# Reshaping a nanobody against CusF

The surface this nanobody covers on CusF, a cation efflux protein from Enterobacterales, mixes strands with loops and places aromatic and methionine side chains beside charged ones. Structures and outcomes here are computed, so every statement about binding is a prediction rather than a measurement.

Target: MKKALQVAMFSLFTVIGFNAQANEHHHETMSEAQPQVISATGVVKGVDLESKKITIHHDPIAAVNWPEMTMRFTITPQTKMSEIKTGDKVAFNFVQQGNLSLLQDIKVSQ

Starting nanobody: QVQLVESGGGLVQAGGSLRLSCAASGSIADAPFVGWYRQAPGKQRELVAAIFGDDPPNYADSVKGRFTLSRDNAKNTVYLQMNSLKPEDTAVYYCNVAFSKSYWGQGTQVTVSS

Here is the predicted structure of the unmutated complex.
Amino acid sequence: MKKALQVAMFSLFTVIGFNAQANEHHHETMSEAQPQVISATGVVKGVDLESKKITIHHDPIAAVNWPEMTMRFTITPQTKMSEIKTGDKVAFNFVQQGNLSLLQDIKVSQ
Amino acid sequence: QVQLVESGGGLVQAGGSLRLSCAASGSIADAPFVGWYRQAPGKQRELVAAIFGDDPPNYADSVKGRFTLSRDNAKNTVYLQMNSLKPEDTAVYYCNVAFSKSYWGQGTQVTVSS
Repeated sequence: MKKALQVAMFSLFTVIGFNAQANEHHHETMSEAQPQVISATGVVKGVDLESKKITIHHDPIAAVNWPEMTMRFTITPQTKMSEIKTGDKVAFNFVQQGNLSLLQDIKVSQ
Repeated sequence: QVQLVESGGGLVQAGGSLRLSCAASGSIADAPFVGWYRQAPGKQRELVAAIFGDDPPNYADSVKGRFTLSRDNAKNTVYLQMNSLKPEDTAVYYCNVAFSKSYWGQGTQVTVSS
């Protein structure tokens, strides 16, 4: 019997990156990992501080197999951020938690 | 446990349309993630379109304005309407629904001839 590693993890995103290439059918897949910090760059398309969202047109993010897209990222009380406005080129780090992309930090990249 | 079956792929001329369907064996109404990926020959799989929670659908730049992701929760089905198809859209398309774990379909081939 194997200890289920219940780190609120996994590797869901890392698993998507690895398992999606190797296995399309998961009959018994249970995989957990610590949330992996993902680095990205893009251009801010909107900031909504009431809903705690920053809309970013991000460059491709290989770690999660996301091509160029416009997506909403979530600000948390722990997010380290400078003043950010629409049109800014930014560098940012996030983690995936459930259905949310949680910003760890974001700053103007120029 | 959710099983996903894709259908609607096929051969189509450039400029044409296809509608992909992904039928789920159970409810997907509360799925935090619903989306489509594609994998072209010799390339890594990439996200095409997705719904995260209650957000509007998100699209890869390469398909935005041509593809529409939707779902019908009463039918437990996810759709990808693909219009103005191009040869570079040729790929195997995979439905993905994720809760605490991720579920994938078997894939459906889309081939766009010039």

Numbering runs sequentially along each chain, not by an antibody scheme. At the start, the binder's CDR loops place P32 against target N99, F52 against target W66 and M71, N58 against target M71, and D55 in a salt bridge with target R72. The framework also takes part: binder L47 rests on target W66 and M69, and binder D61 hydrogen-bonds to target H57.

Each mutant carries one change to the template, meaning the best design so far, and is compared with it.

## G53L

Our model suggests that G53L hinders recognition of the target. The binder's G53, in CDR2, only grazes target N99, and with leucine there the complex cannot be placed reliably. Glycine needs little room and allows unusual backbone angles, either of which may matter here.

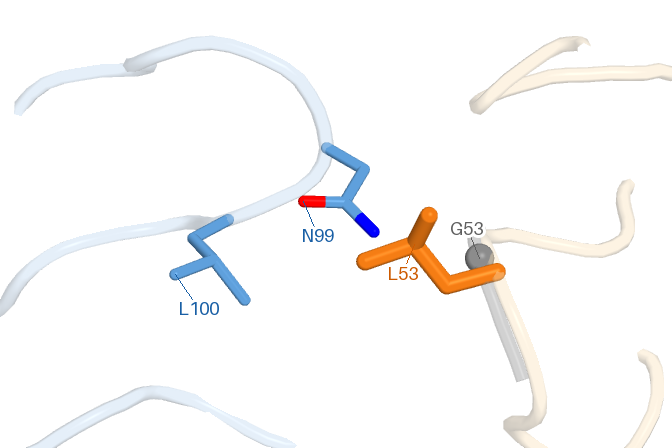
G53L laid onto the template's pose near target N99 and L100, with the old residue in gray, the new one in orange and the target in blue. Dashes in these pictures mark polar contacts in a single prediction; only those that persist from model to model count as bonds in the text.

## N58Q

Following N58Q, predicted binding is reduced. In the template, this CDR2 asparagine lies against target M71. Glutamine keeps the amide but extends it by one carbon, and no dependable pose emerges, so the extra reach may fit poorly.

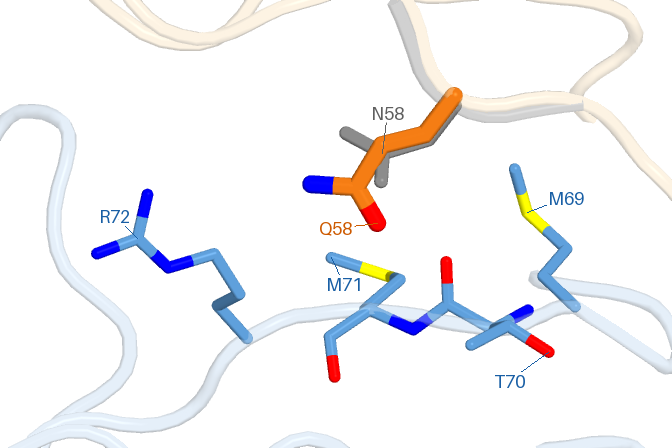
N58Q laid onto the template's pose beside target M69, T70, M71 and R72.

## N58W

If the binder undergoes N58W, its complex is expected to form less readily. Tryptophan could in principle cover more of target M71, but its placement is uncertain. With both larger residues faring worse, space at this position seems limited. The starting design remains the template.

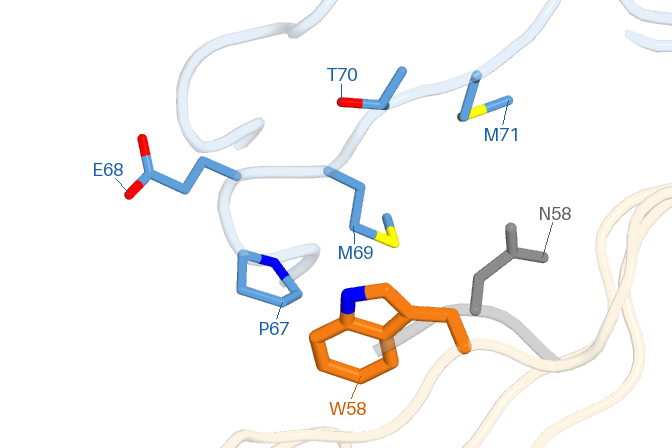
N58W alongside the target stretch from P67 to M71.

## D55E

Once D55E is adopted, the binder is predicted to hold the target more tightly. In CDR2, aspartate lies against target R72 and pairs with its charge. The longer glutamate forms a salt bridge with target K53 instead.

The pose also shifts: binder F52 gains contact with target N99, while binder N58 leaves target M71. The benefit may come from the new charge pair, the repositioning or both. This mutant becomes the template.

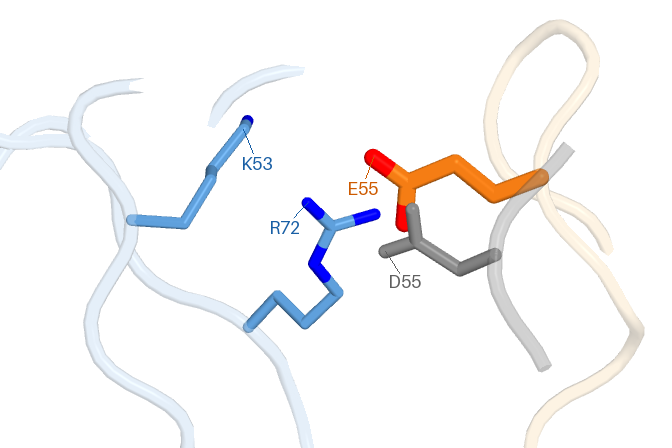
D55E with target K53 and R72.

## P32M

For the binder carrying P32M, modelled association is strongly disfavored relative to the template. The CDR1 proline now sits against target G98 and N99, whereas methionine yields no trustworthy pose. A long, flexible side chain may be awkward so close to this target loop.

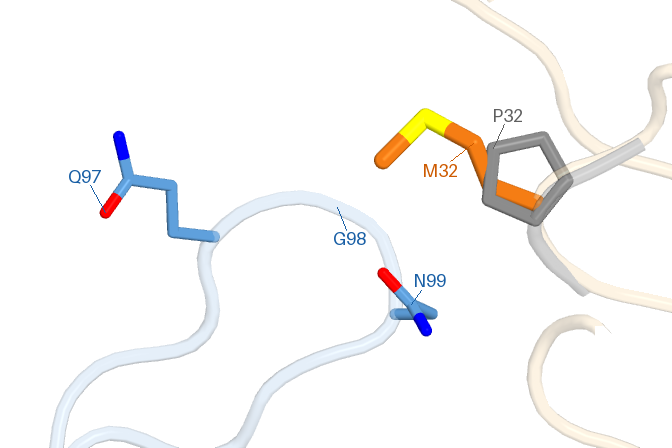
P32M laid onto the template's pose near target Q97, G98 and N99.

## F52S

With F52S, predicted binding suffers greatly. The CDR2 phenylalanine spans target W66, M71 and N99, and an aromatic ring is a natural partner for tryptophan and methionine. Serine probably offers too little nonpolar surface, and the binding arrangement becomes uncertain.

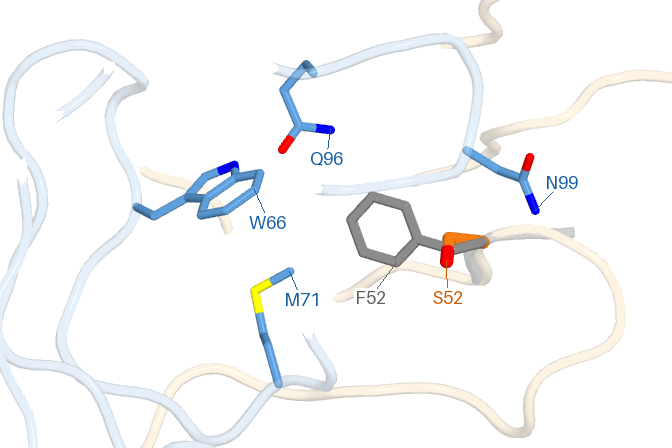
F52S laid onto the template's pose near target W66, M71, Q96 and N99.

## P32N

The model indicates that P32N greatly enhances recognition of the target. Asparagine touches the same target residues as proline, G98 and N99, and binder N58 returns to target M71. A compact amide may suit this polar loop, or removing proline may let CDR1 settle differently, though no new hydrogen bond is evident. The template now carries D55E+P32N.

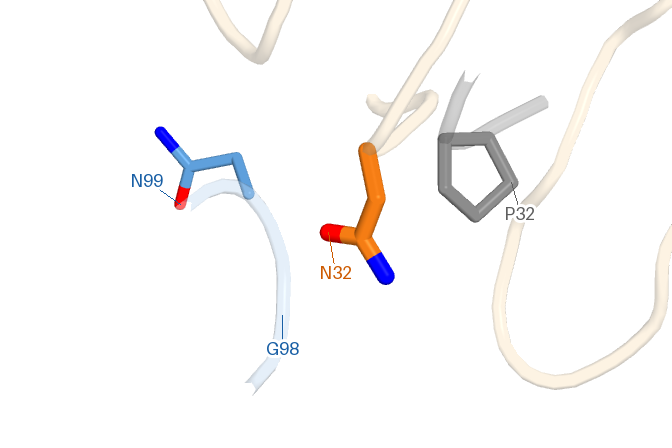
P32N beside target G98 and N99.

## G53M

After G53M, computed binding is sharply reduced. Glycine's faint contact with target N99 gives way to an unreliable pose. Methionine is unbranched and more adaptable than leucine, but that flexibility is apparently not enough.

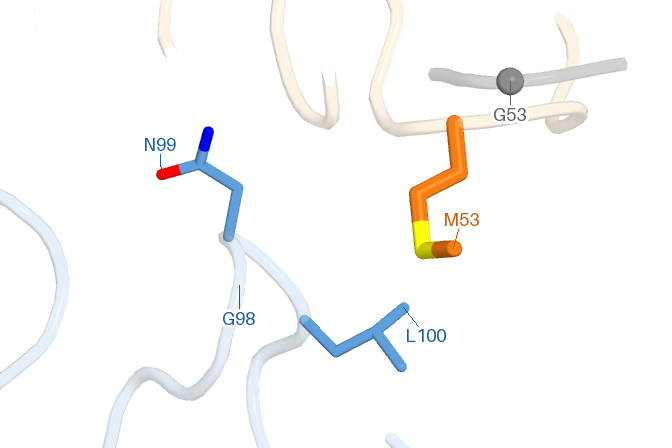
G53M near target G98, N99 and L100.

## G53Q

If the binder takes on G53Q, the complex is expected to form much less readily. Glutamine offers a polar partner for target N99, which glycine only brushes, yet the model again finds no convincing arrangement. The difficulty therefore seems to go beyond hydrophobicity.

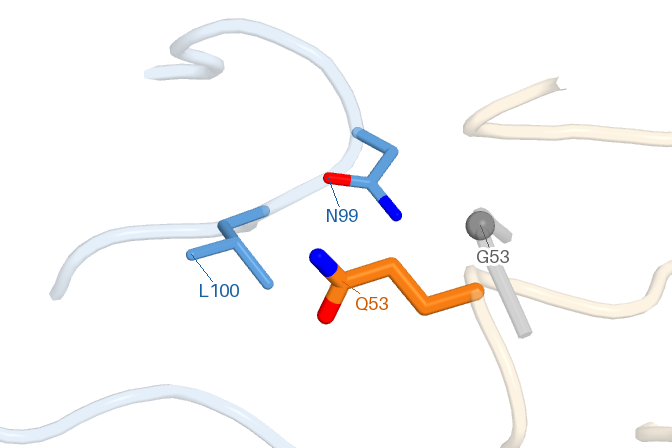
G53Q near target N99 and L100.

## F99L

With F99L in place, the binder is predicted to bind far more loosely. Neither phenylalanine nor leucine at this CDR3 position makes lasting contact with the target, but the pose shifts. Direct contacts do not explain the loss; the ring may help support the binder's own loops.

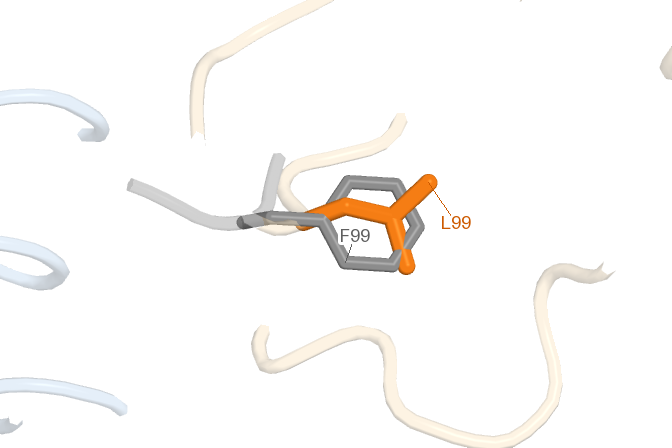
F99L with the old binder laid onto the new pose, and no target residue close enough to draw.

## F52H

For the F52H mutant, predicted association falls far short of the template's. Histidine retains phenylalanine's contacts with target M71 and N99 but loses target W66. Its smaller, more polar ring seems a poor substitute on this nonpolar patch.

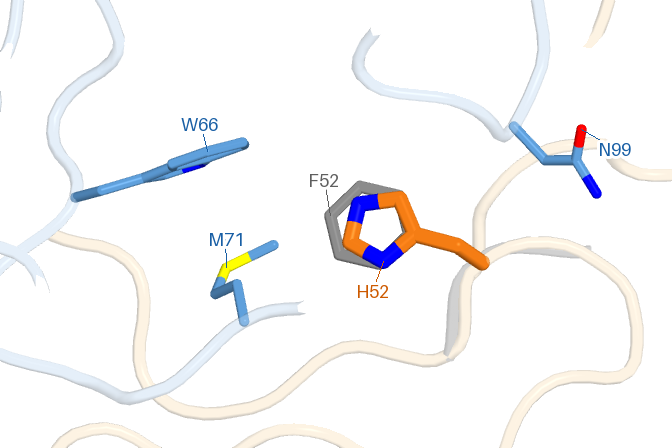
F52H with target W66, M71 and N99.

## Y59M

As for Y59M, modelled binding suffers badly. This CDR2 tyrosine only skims target M69 and T70, yet methionine leaves the complex without a reliable pose. Such light contact hardly explains the outcome, so tyrosine may have a structural role within the binder.

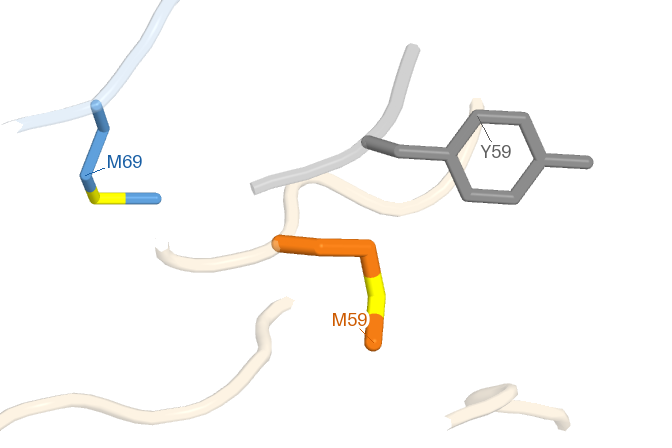
Y59M near target M69.

## F52M

Our model suggests that F52M severely hinders recognition of the target. Methionine still reaches target W66 and M71, losing only the contact with target N99. Touching the same nonpolar partners may not be enough, since a flexible chain lacks the broad, rigid face of a phenyl ring.

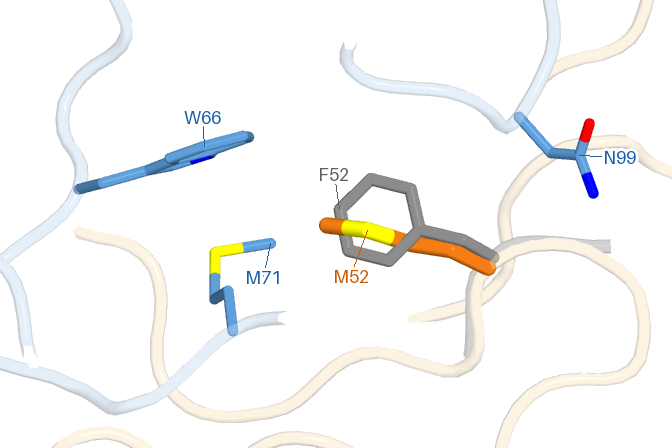
F52M with target W66, M71 and N99.

## F52L

Following F52L, predicted binding drops steeply. Where phenylalanine meets target W66, M71 and N99, leucine gives no well-defined arrangement. Leucine is strongly hydrophobic too, which points to size and shape as further requirements.

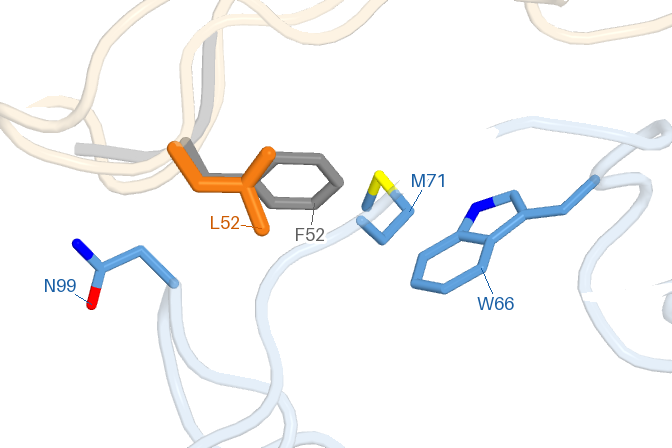
F52L near target W66, M71 and N99.

## F33M

If the binder undergoes F33M, the complex is expected to form more readily. Neither residue at this CDR1 position touches the target consistently, and binder F52 actually loses its contact with target N99. The contacts do not account for the gain, which may reflect an adjustment within the binder next to N32. The template becomes D55E+P32N+F33M.

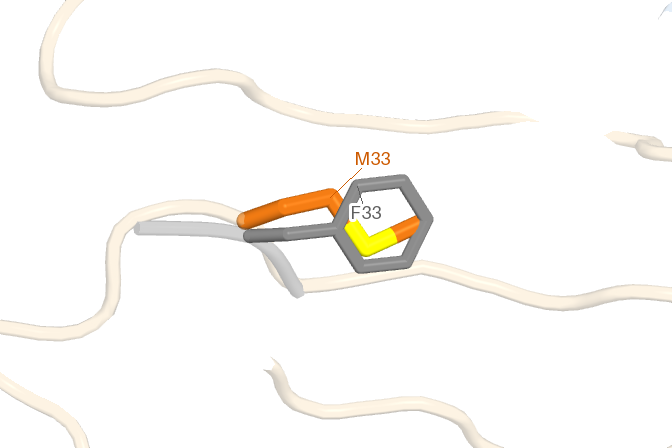
F33M, with no target residue close enough to draw.

## G53E

Once G53E is introduced, the binder is predicted to grip much more loosely. The pose shifts, and the light touch on target N99 becomes one on target L100. Binder E55 gains packing and a salt bridge with target R72, but binder F52 comes away from target W66.

The added charge pair apparently cannot make up for the disturbance. Nonpolar, polar and charged replacements have all fared worse than glycine, suggesting a need for its small size or backbone freedom.

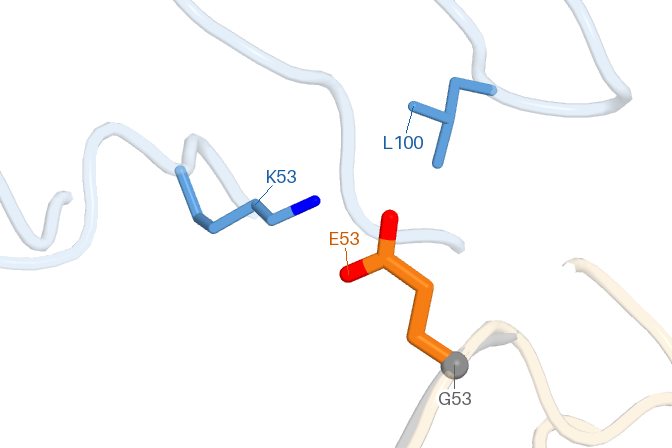
G53E with the old binder laid onto the new pose, near target K53 and L100.

## N32S

For the binder carrying N32S, computed association is disfavored relative to the template. Serine keeps asparagine's contacts with target G98 and N99, and binder F52 regains target N99. The contacts alone do not explain the decline, though the amide may fit this loop better than a shorter hydroxyl side chain.

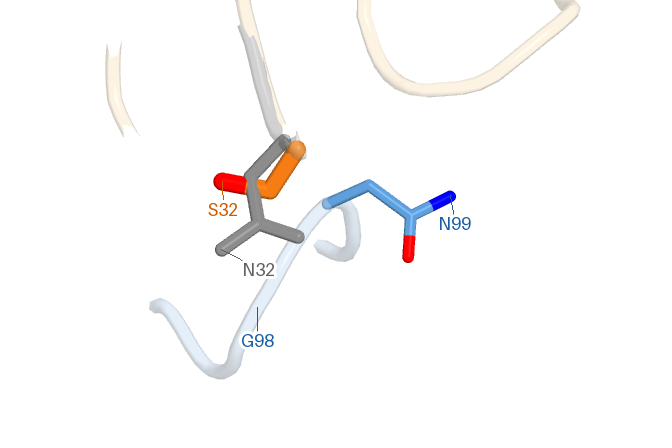
N32S beside target G98 and N99.

## F52I

With F52I, predicted binding suffers heavily. The template's phenylalanine rests on target W66 and M71, while the isoleucine mutant cannot be positioned with confidence. Branching close to the backbone probably makes a poor stand-in for a flat, projecting ring.

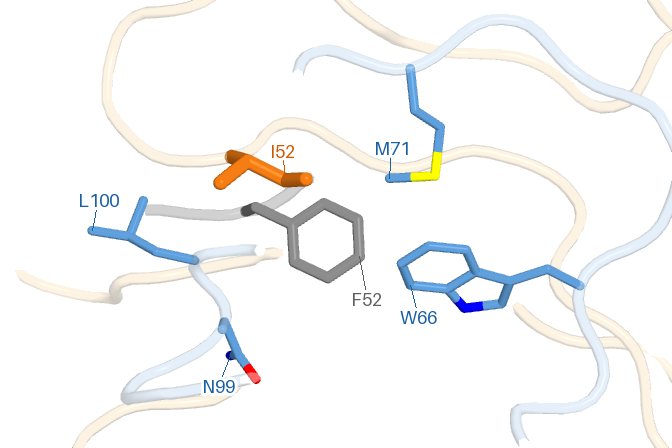
F52I near target W66, M71, N99 and L100.

## F52T

The model suggests that F52T strongly impairs recognition of the target. Threonine is small, branched and partly polar, and no dependable pose replaces phenylalanine's packing against target W66 and M71. Like the other substitutes, it lacks the large nonpolar ring this site seems to favor. The template stays as it is.

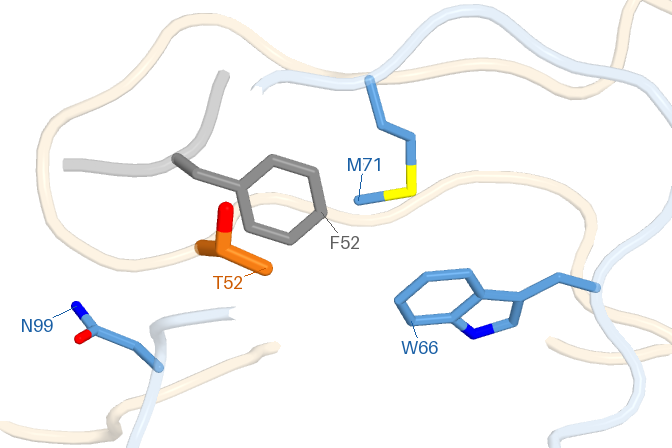
F52T near target W66, M71 and N99.

## The resulting design

The best design carries D55E+P32N+F33M. It is predicted to bind far better than the starting nanobody, with a confidently modelled interface.

Final sequence: QVQLVESGGGLVQAGGSLRLSCAASGSIADANMVGWYRQAPGKQRELVAAIFGDEPPNYADSVKGRFTLSRDNAKNTVYLQMNSLKPEDTAVYYCNVAFSKSYWGQGTQVTVSS

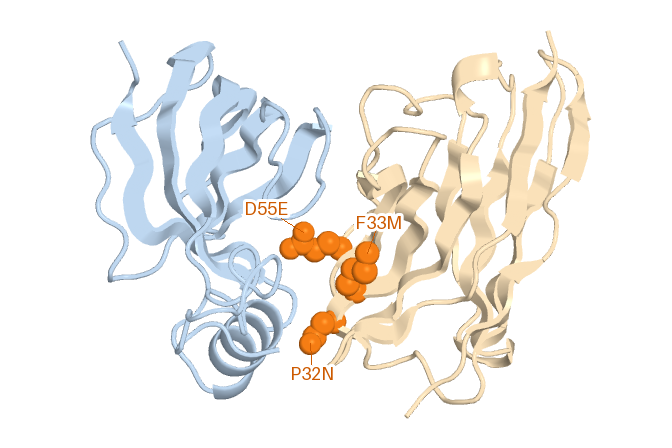
The whole final complex, with the target in pale blue, the binder in pale orange and the side chains that differ from the start as orange spheres.

## What CusF wants from a binder

The predictions favor phenylalanine at binder position 52, lying against target W66 and M71, with a compact asparagine at 58 also meeting target M71. They favor asparagine at binder position 32 against target G98 and N99, and glutamate at 55 to pair with target K53.

The framework completes the modelled interface. Binder L47 packs against target W66 and M69 and forms a backbone hydrogen bond with target N65. Binder D61 hydrogen-bonds to target H57 and, despite the nearby like charge, to the backbone of target E68. Neither framework position was varied, so their best side chains are unknown.

Binder positions with little or no contact matter too: the predictions favor methionine at 33, along with the original G53, Y59 and F99. They argue against adding bulk at 53 or 58, placing methionine at 32, or trading F52 for a smaller, more polar or nonaromatic residue, even when the mutant keeps most of its contacts.